Student: Which surface of the target does this binder cover? The target is a phage ABA sandwich domain-containing protein from Desulfovibrionaceae.

Target sequence: MPDAKIEKVEKQLQQVFGDEMPANPTKDISAALQLAECLEAKGFSFAMKDCCPKSLDDSLWRAVFSKDETKFMAEDAQSAVAICVAAVDALSSE

Starting minibinder, 83 residues: SRKLSREEKLELLDEKIRELEKERGAKIPPKQFRKLEEKFLIGLARGLDREELDDFSIRFAKNSGISPEDIIEAFYFALFRGQ

Folding the sequences together gives this model.
């Protein structure tokens, strides 16, 4: 189940970014943040929230891209996945 | 120092935390250390929420024996020494 979600997102990112896609954006938070910077360059605002800020063991991250009063939000236990899913949704709406 | 990448700043944080583990006789579980690293990298990109860091650090201290002040100092050391 998680592997299918990740595979779908990576395929969609590859279709949008091609050779410019950072390596392993669903697994590497630094790569995911590079994607966020690319969306900011396209006019999106990016926000990130730790939904479990006091937990040492539990993680739920919320990534939001906003443009023209429209928000594209995703949540995932893995911060990089949350960013990538929200990014794909934002880019697909253009 | 000059032109440190996010990854290099993370290495400074990791080194500082490892020093603290040694000095305090503490051992941080890998899953918890990974969440600490994620908060650091996201903080570099989006700004650090000090209240959240304080709350997380207090819980981290209860689990590890590394004081909240030591954790916060390690964060700021890595954030600013790598500018």
């Amino acid at each position: 189940m998680p592997d299918a979600k990740i595979e779908k997102v990576e395929k969609q990112l590859q279709q949008v970014f091609g050779d410019e896609m950072p390596a392993n954006p669903t697994k590497d938070i630094s790569a995911a943040l590079q994607l966020a910077e690319c969306l900011e360059a396209k006019g999106f605002s990016f926000a990130m929230k730790d939904c479990c800020p006091k937990s040492l063991d539990d993680s739920l991250w919320r990534a939001v891209f906003s443009k023209d009063e429209t928000k594209f939000m995703a949540e995932d236990a893995q911060s990089a996945v949350a960013i990538c899913v929200a990014a794909v949704d934002a880019l697909s709406s253009e | 120092s000059r032109k440190l990448s996010r990854e290099e700043k993370l290495e400074l944080l990791d080194e500082k935390i490892r020093e603290l583990e040694k000095e305090r006789g503490a051992k941080i579980p890998p899953k918890q250390f990974r969440k600490l690293e994620e908060k650091f990298l996201i903080g570099l990109a989006r700004g650090l929420d000090r209240e959240e860091l304080d709350d997380f650090s207090i819980r981290f201290a209860k689990n590890s024996g590394i004081s909240p002040e030591d954790i916060i100092e390690a964060f700021y050391f890595a954030l600013f020494r790598g500018q």

Tutor: It covers a helical patch including the target's Ile29, Ser30, Leu33 and Glu37, strands bearing Phe46, Met48, Asp50 and Trp61, and a loop from Cys52 to Ser59. The binder's second helix lies across this surface, with its first helix by the helical patch and its third by the loop. All structures and effects on binding here come from computation, with nothing measured.

Student: Each round is compared with the best design so far, the reference. What does E38D do? The binder's Glu38, in helix 2, hydrogen-bonds to the target's Ser79.

Tutor: It is predicted to be neutral, so the starting design remains the reference. Aspartate makes the same bond, suggesting that either acid can reach.

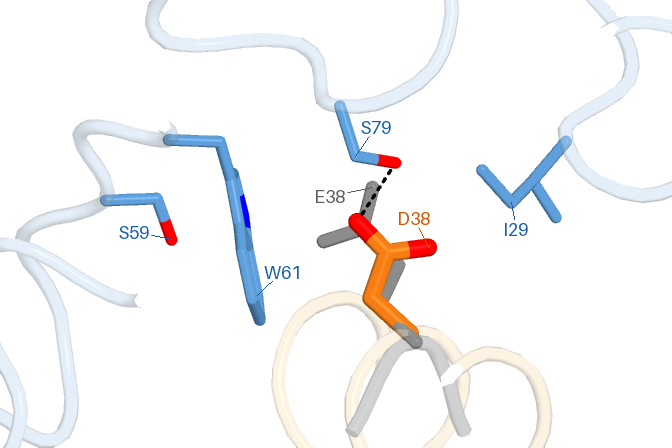
E38D near the target's Ile29, Trp61 and Ser79, with the old side chain gray, the new one orange and target residues blue. Only one of the repeated predictions is pictured each time, with dashes for its possible hydrogen bonds; only those that persist from model to model count as bonds in the text.

Student: And R59L, in helix 3? The arginine lies against the target's Lys54 and Leu56 and hydrogen-bonds to the Lys54 backbone.

Tutor: Predicted affinity is higher, and this becomes the reference. Leucine gives up the hydrogen bond but fits against the target's Lys54, Ser55 and Leu56, while the binder's Lys35 also reaches that Leu56. Removing a positive charge beside Lys54 while adding nonpolar contact probably explains the gain.

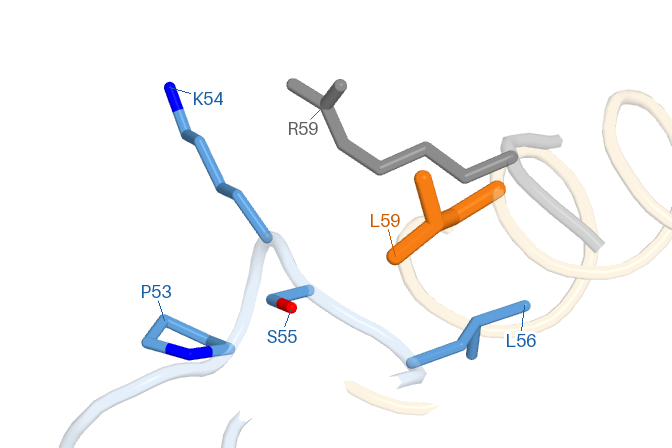
R59L beside the target's Pro53, Lys54, Ser55 and Leu56.

Student: What about R6D+E52Y? Arg6, in helix 1, forms a salt bridge with the target's Glu37, and Glu52, in helix 3, only grazes the target's Asp50.

Tutor: That design is expected to be a weaker binder and is dropped. The tyrosine hydrogen-bonds to Asp50, but the aspartate merely brushes the target's Ser30. The lost salt bridge is a plausible cause, though the two mutations cannot be separated.

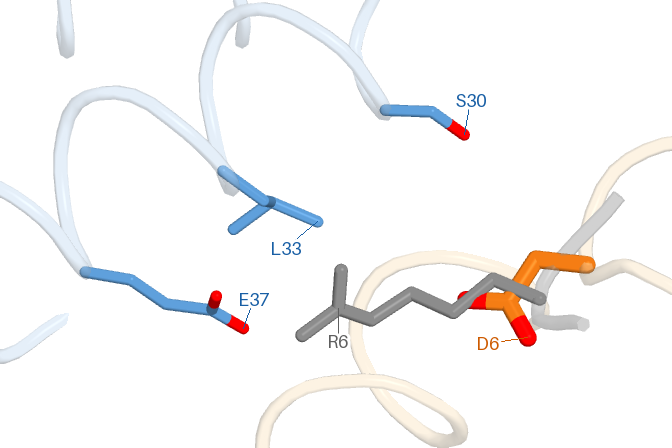
R6D with the target's Ser30, Leu33 and Glu37.

Student: How does K31Y fare? This helix 2 lysine rests on the target's Asp57 and hydrogen-bonds to its backbone.

Tutor: It is predicted to be deleterious, so lysine stays. Tyrosine still touches and hydrogen-bonds to Asp57, but the binder's Gln32 loses its packing there. A positive side chain may suit this acidic spot better than a neutral ring.

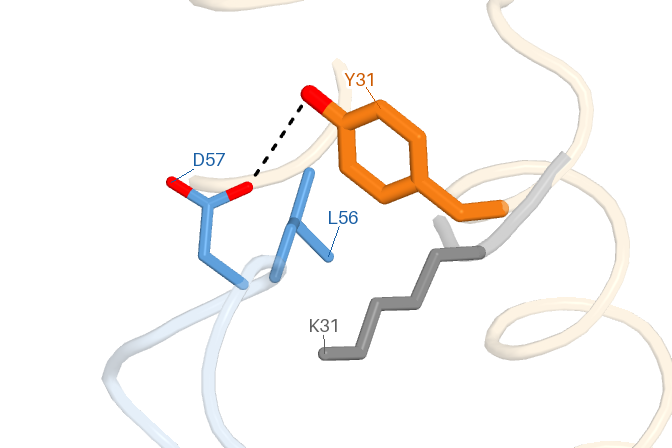
K31Y next to the target's Leu56 and Asp57.

Student: Then there is F60E, replacing a helix 3 ring that leans on the target's Leu56.

Tutor: Predicted affinity is about the same, and the reference stands. Glutamate hardly reaches Leu56, and the binder's Phe56 and Leu59 lose some loop contacts too. The contacts don't explain why this is tolerated.

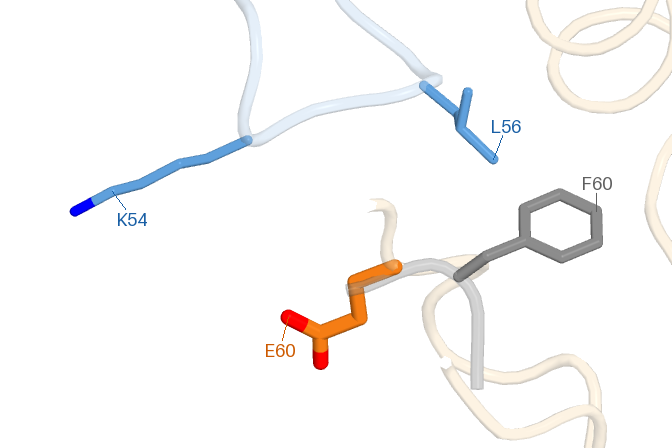
F60E with the target's Lys54 and Leu56.

Student: What happens with E7D+K39F? Glu7, in helix 1, hydrogen-bonds to the target's Ser30. Lys39, in helix 2, forms a salt bridge with the target's Asp50 and sits against Trp61.

Tutor: The pair is expected to give a much stronger binder and becomes the reference. Aspartate keeps the Ser30 bond, phenylalanine only skims Trp61, and the binder's Arg46 gains a hydrogen bond to the target's Met48 backbone. These contacts hardly account for so large a gain. Perhaps lysine was costly to shield from water there, but neither mutation can be credited alone.

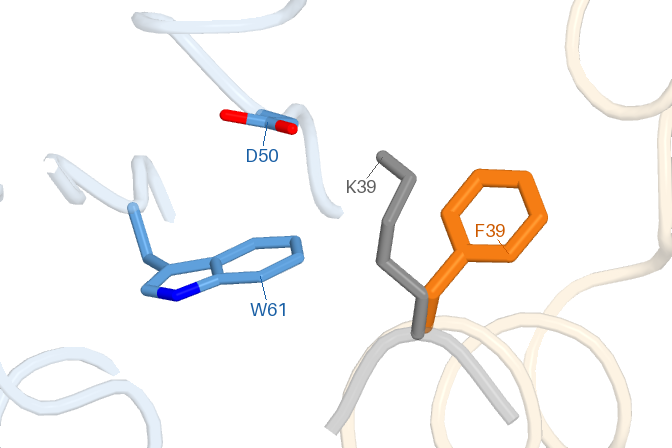
K39F near the target's Asp50 and Trp61.

Student: What if the binder's Lys31, still against the target's Asp57 and bonded to its backbone, undergoes K31R?

Tutor: The change is predicted to be neutral and is not adopted. Arginine makes both contacts, which fits the idea that positive charge matters here more than exact shape.

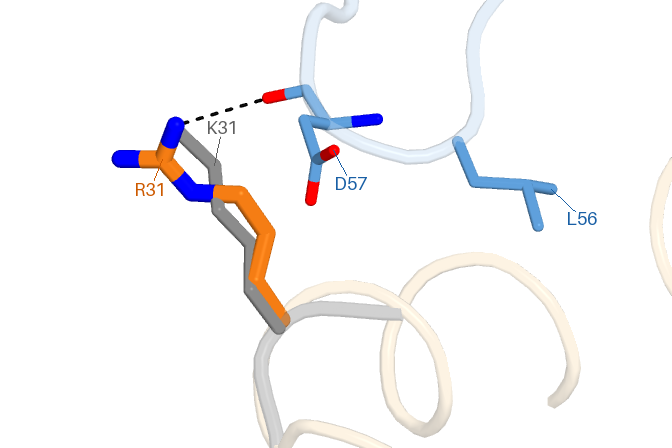
K31R alongside the target's Leu56 and Asp57.

Student: How about F56L? The binder's Phe56, in helix 3, presses against the target's Leu56, which happens to share its number.

Tutor: Predicted affinity is far lower, so phenylalanine stays. The new leucine scarcely meets the target's Leu56, and the binder's Leu59 loses the target's Ser55. A new hydrogen bond from the binder's Glu38 to the target's Trp61 does not compensate. The smaller side chain probably leaves a gap.

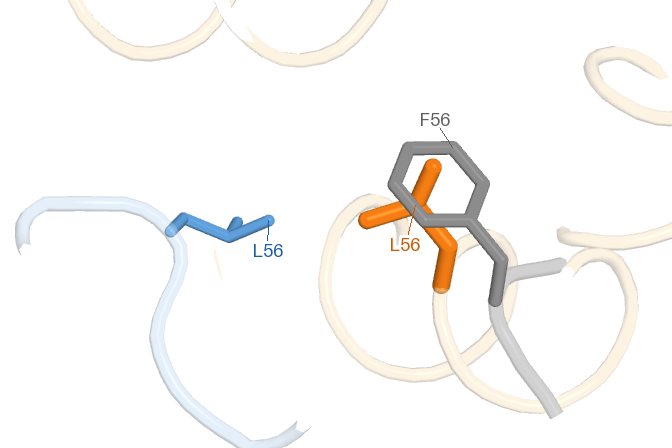
F56L facing the target's Leu56.

Student: And F56I, replacing that same ring against the target's Leu56?

Tutor: It is predicted to be strongly deleterious and is discarded too. Isoleucine holds no lasting contact with the target, so being hydrophobic is apparently not enough without the ring's reach and shape.

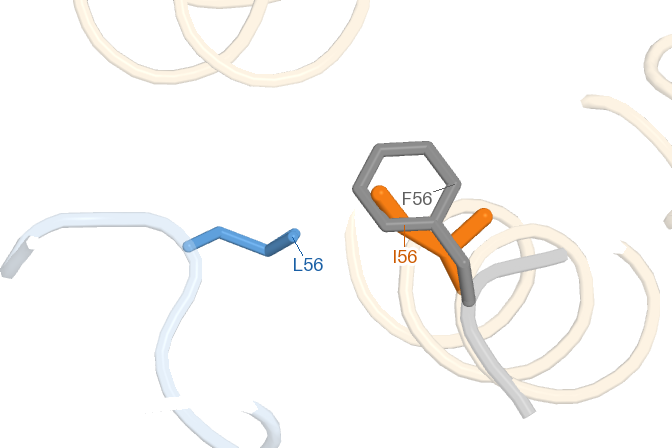
F56I and the target's Leu56.

Student: What does N63D do? This asparagine, further along helix 3, also touches the target's Leu56.

Tutor: Expect a weaker binder, leaving the reference as it is. Aspartate keeps that contact but puts a negative charge near the target's Asp57. With the shape almost unchanged, repulsion is the likely cost.

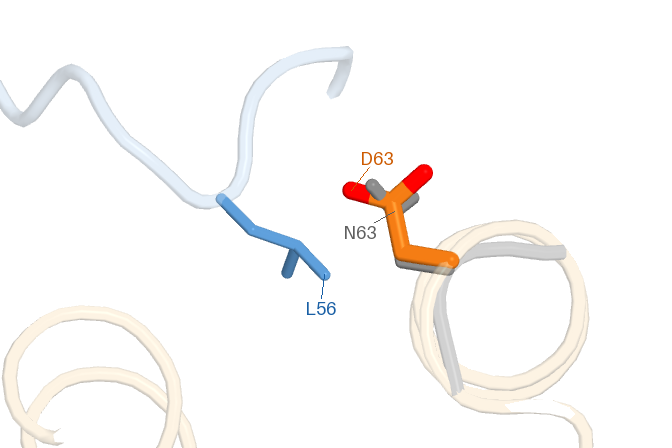
N63D by the target's Leu56.

Student: Consider Q32W+F60L. Gln32, in helix 2, contacts the target's Leu56 and Asp57 and hydrogen-bonds to the latter, while Phe60 leans on that Leu56.

Tutor: Predicted affinity is lower, and neither is kept. Tryptophan retains the Leu56 contact and the hydrogen bond but loses packing with Asp57, and the new leucine only grazes Leu56. The binder's Glu38 gains contact with the target's Trp61, while its Lys35 loses a bond to the target's Cys52 backbone. Since position 60 tolerated glutamate earlier, the bulky tryptophan is the likelier cause, though it is not isolated.

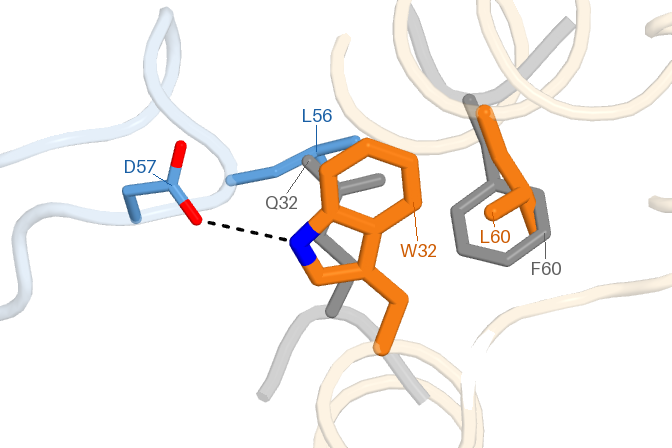
Q32W+F60L around the target's Leu56 and Asp57.

Student: What about F56Y+L59Y? The binder's Phe56 meets the target's Leu56, and its Leu59 covers the target's Lys54, Ser55 and Leu56.

Tutor: This is expected to be a much weaker binder and is set aside. The binder's Tyr56 contacts the target's Pro53 and Asp50 instead, hydrogen-bonding to the acid, and its Tyr59 keeps only Lys54. The binder's Gln32 also loses packing with the target's Asp57. Both tyrosines leave the target's Leu56, which may cost more than a hydrogen bond repays.

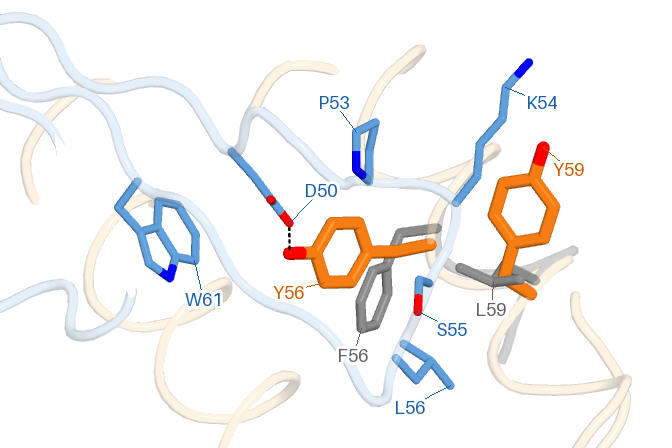
F56Y+L59Y with the target's Asp50, Pro53, Lys54, Leu56 and Trp61.

Student: And E38K+R46Q, both in helix 2? Glu38 bonds to the target's Ser79, while Arg46 rests on the target's Phe46 and bonds to the Met48 backbone.

Tutor: The combination is predicted to be deleterious, so the reference holds. Lysine trades the Ser79 bond for contact with the target's Trp61, and glutamine keeps the backbone bond but leaves Phe46. The binder's Lys35 also reaches Trp61, and its Leu41 replaces its Ile42 against the target's Ile29. Losing either Ser79 or Phe46 could be responsible.

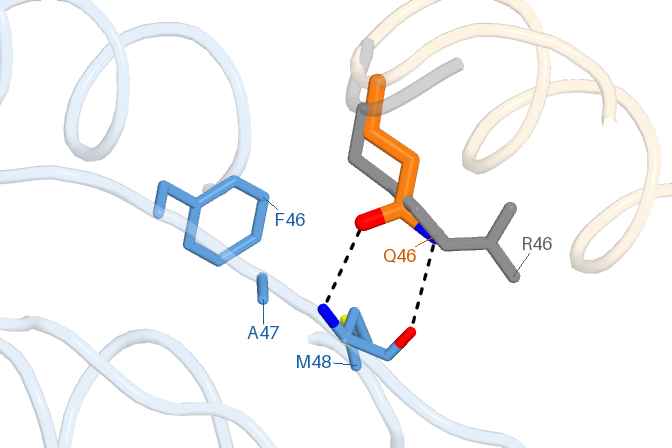
R46Q beside the target's Phe46, Ala47 and Met48.

Student: What of R46Y+L59F? These replace the arginine at the target's Phe46 and Met48 and the leucine along its Lys54 to Leu56.

Tutor: Predicted affinity is far lower, and the pair is dropped. The binder cannot be placed reliably on the target, so there are no contacts to interpret. One or both rings may be too bulky, but that is a guess.

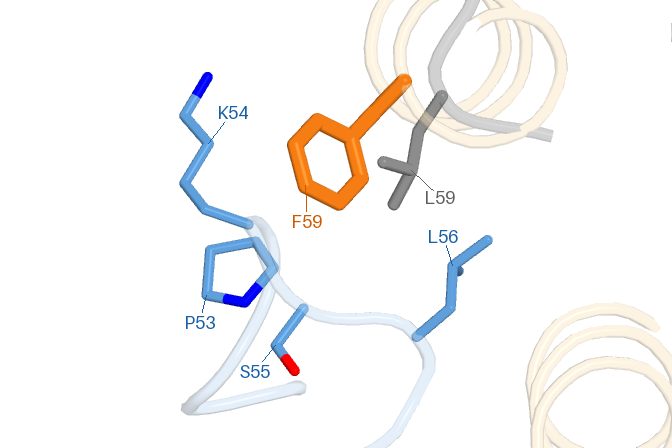
L59F with the target's Pro53, Lys54, Ser55 and Leu56.

Student: How does F56W do in place of the phenylalanine against the target's Leu56?

Tutor: It is predicted to be strongly deleterious, and phenylalanine stays. Tryptophan lies against the target's Asp50 and Trp61 instead, and the binder's Gln32 loses packing with the target's Asp57. Every replacement tried here weakens or abandons the Leu56 contact, suggesting a space shaped for phenylalanine.

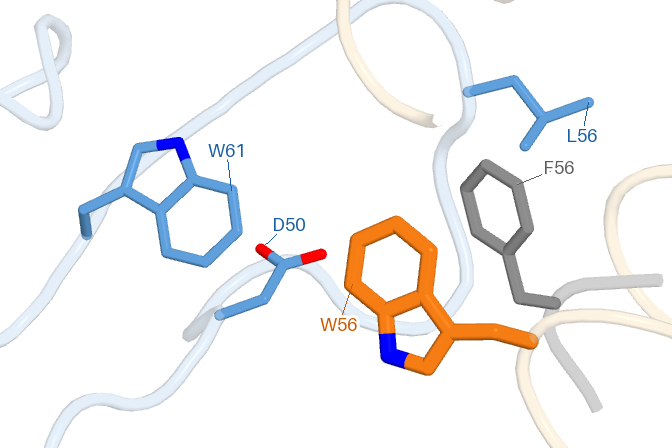
F56W among the target's Asp50, Leu56 and Trp61.

Student: What about E38D+R46I? Again the glutamate bonds to the target's Ser79, and the arginine contacts its Phe46 and the Met48 backbone.

Tutor: This is expected to be a stronger binder and becomes the reference. Aspartate keeps the Ser79 bond and adds contact with the target's Ile29, isoleucine nestles against Phe46 and Met48, and the binder's Lys35 reaches the target's Trp61. A compact nonpolar residue plausibly suits those two hydrophobic side chains. E38D alone was neutral, which points toward R46I, but that was on an earlier reference.

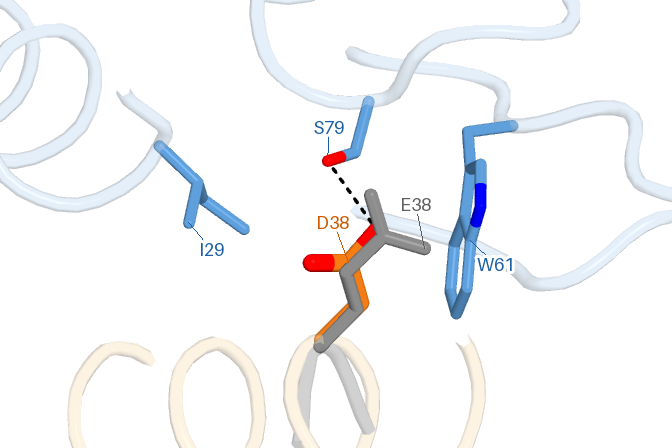
E38D with the target's Ile29, Trp61 and Ser79.

Student: And F80Y, in helix 4, where the phenylalanine has no lasting contact with the target?

Tutor: Predicted affinity is essentially unchanged, and it is not adopted. Tyrosine makes no lasting contact either, so its hydroxyl presumably has nothing on the target to engage.

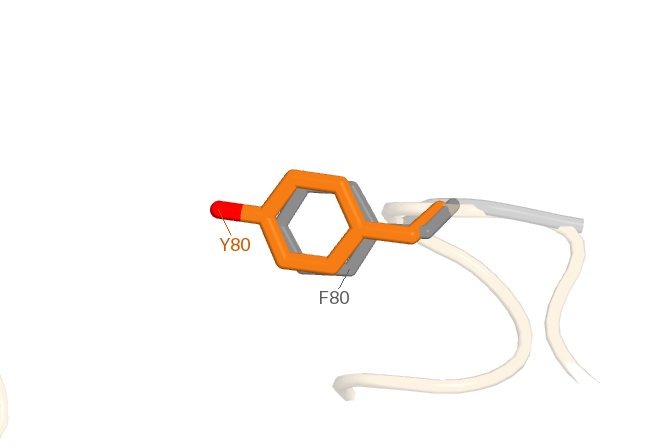
F80Y, with no target residue close enough to be drawn.

Student: Which design comes out best overall?

Tutor: The one carrying E7D+E38D+K39F+R46I+R59L. Its predicted affinity is far higher than the start's, and its interface is modelled with confidence.

Final sequence: SRKLSRDEKLELLDEKIRELEKERGAKIPPKQFRKLEDFFLIGLAIGLDREELDDFSILFAKNSGISPEDIIEAFYFALFRGQ

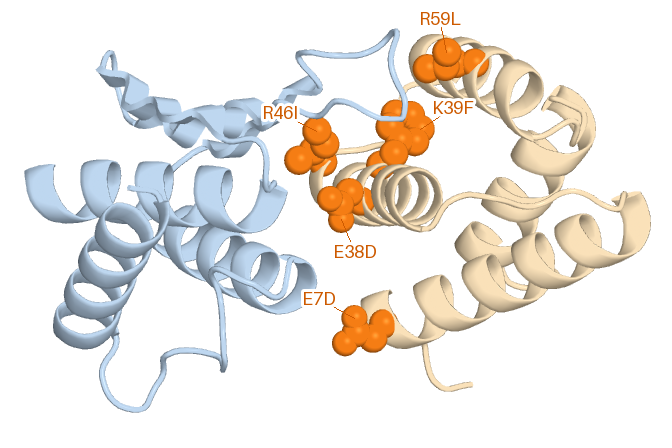
The whole final complex, with the target pale blue, the binder pale orange and side chains that differ from the start as orange spheres.

Student: So what does this target want from a binder?

Tutor: The predictions favor surrounding the target's Leu56, with phenylalanine at binder position 56, leucine at 59 and the neutral Gln32 and Asn63 nearby. Position 60 is more forgiving. The binder's Leu41, Ile42, Ala45 and Ile46 supply nonpolar cover for the target's Ile29, Leu33, Phe46, Met48 and Trp61, although only position 46 was varied. Asp7 and Phe39 are favored as a pair.

Among polar binder residues, the predictions favor lysine or arginine at 31 beside the target's Asp57, an acid at 38 for its Ser79, and probably Arg6 for its Glu37. The binder's Lys35, never mutated, ties the target's Asp50 to the loop backbone. They disfavor arginine at 59 beside the target's Lys54, aspartate at 63 near its Asp57, and any tested substitute for the binder's Phe56. New aromatic rings at binder positions 31, 32, 46 and 59 also appear only in designs predicted to bind more weakly, though just the first was tried alone.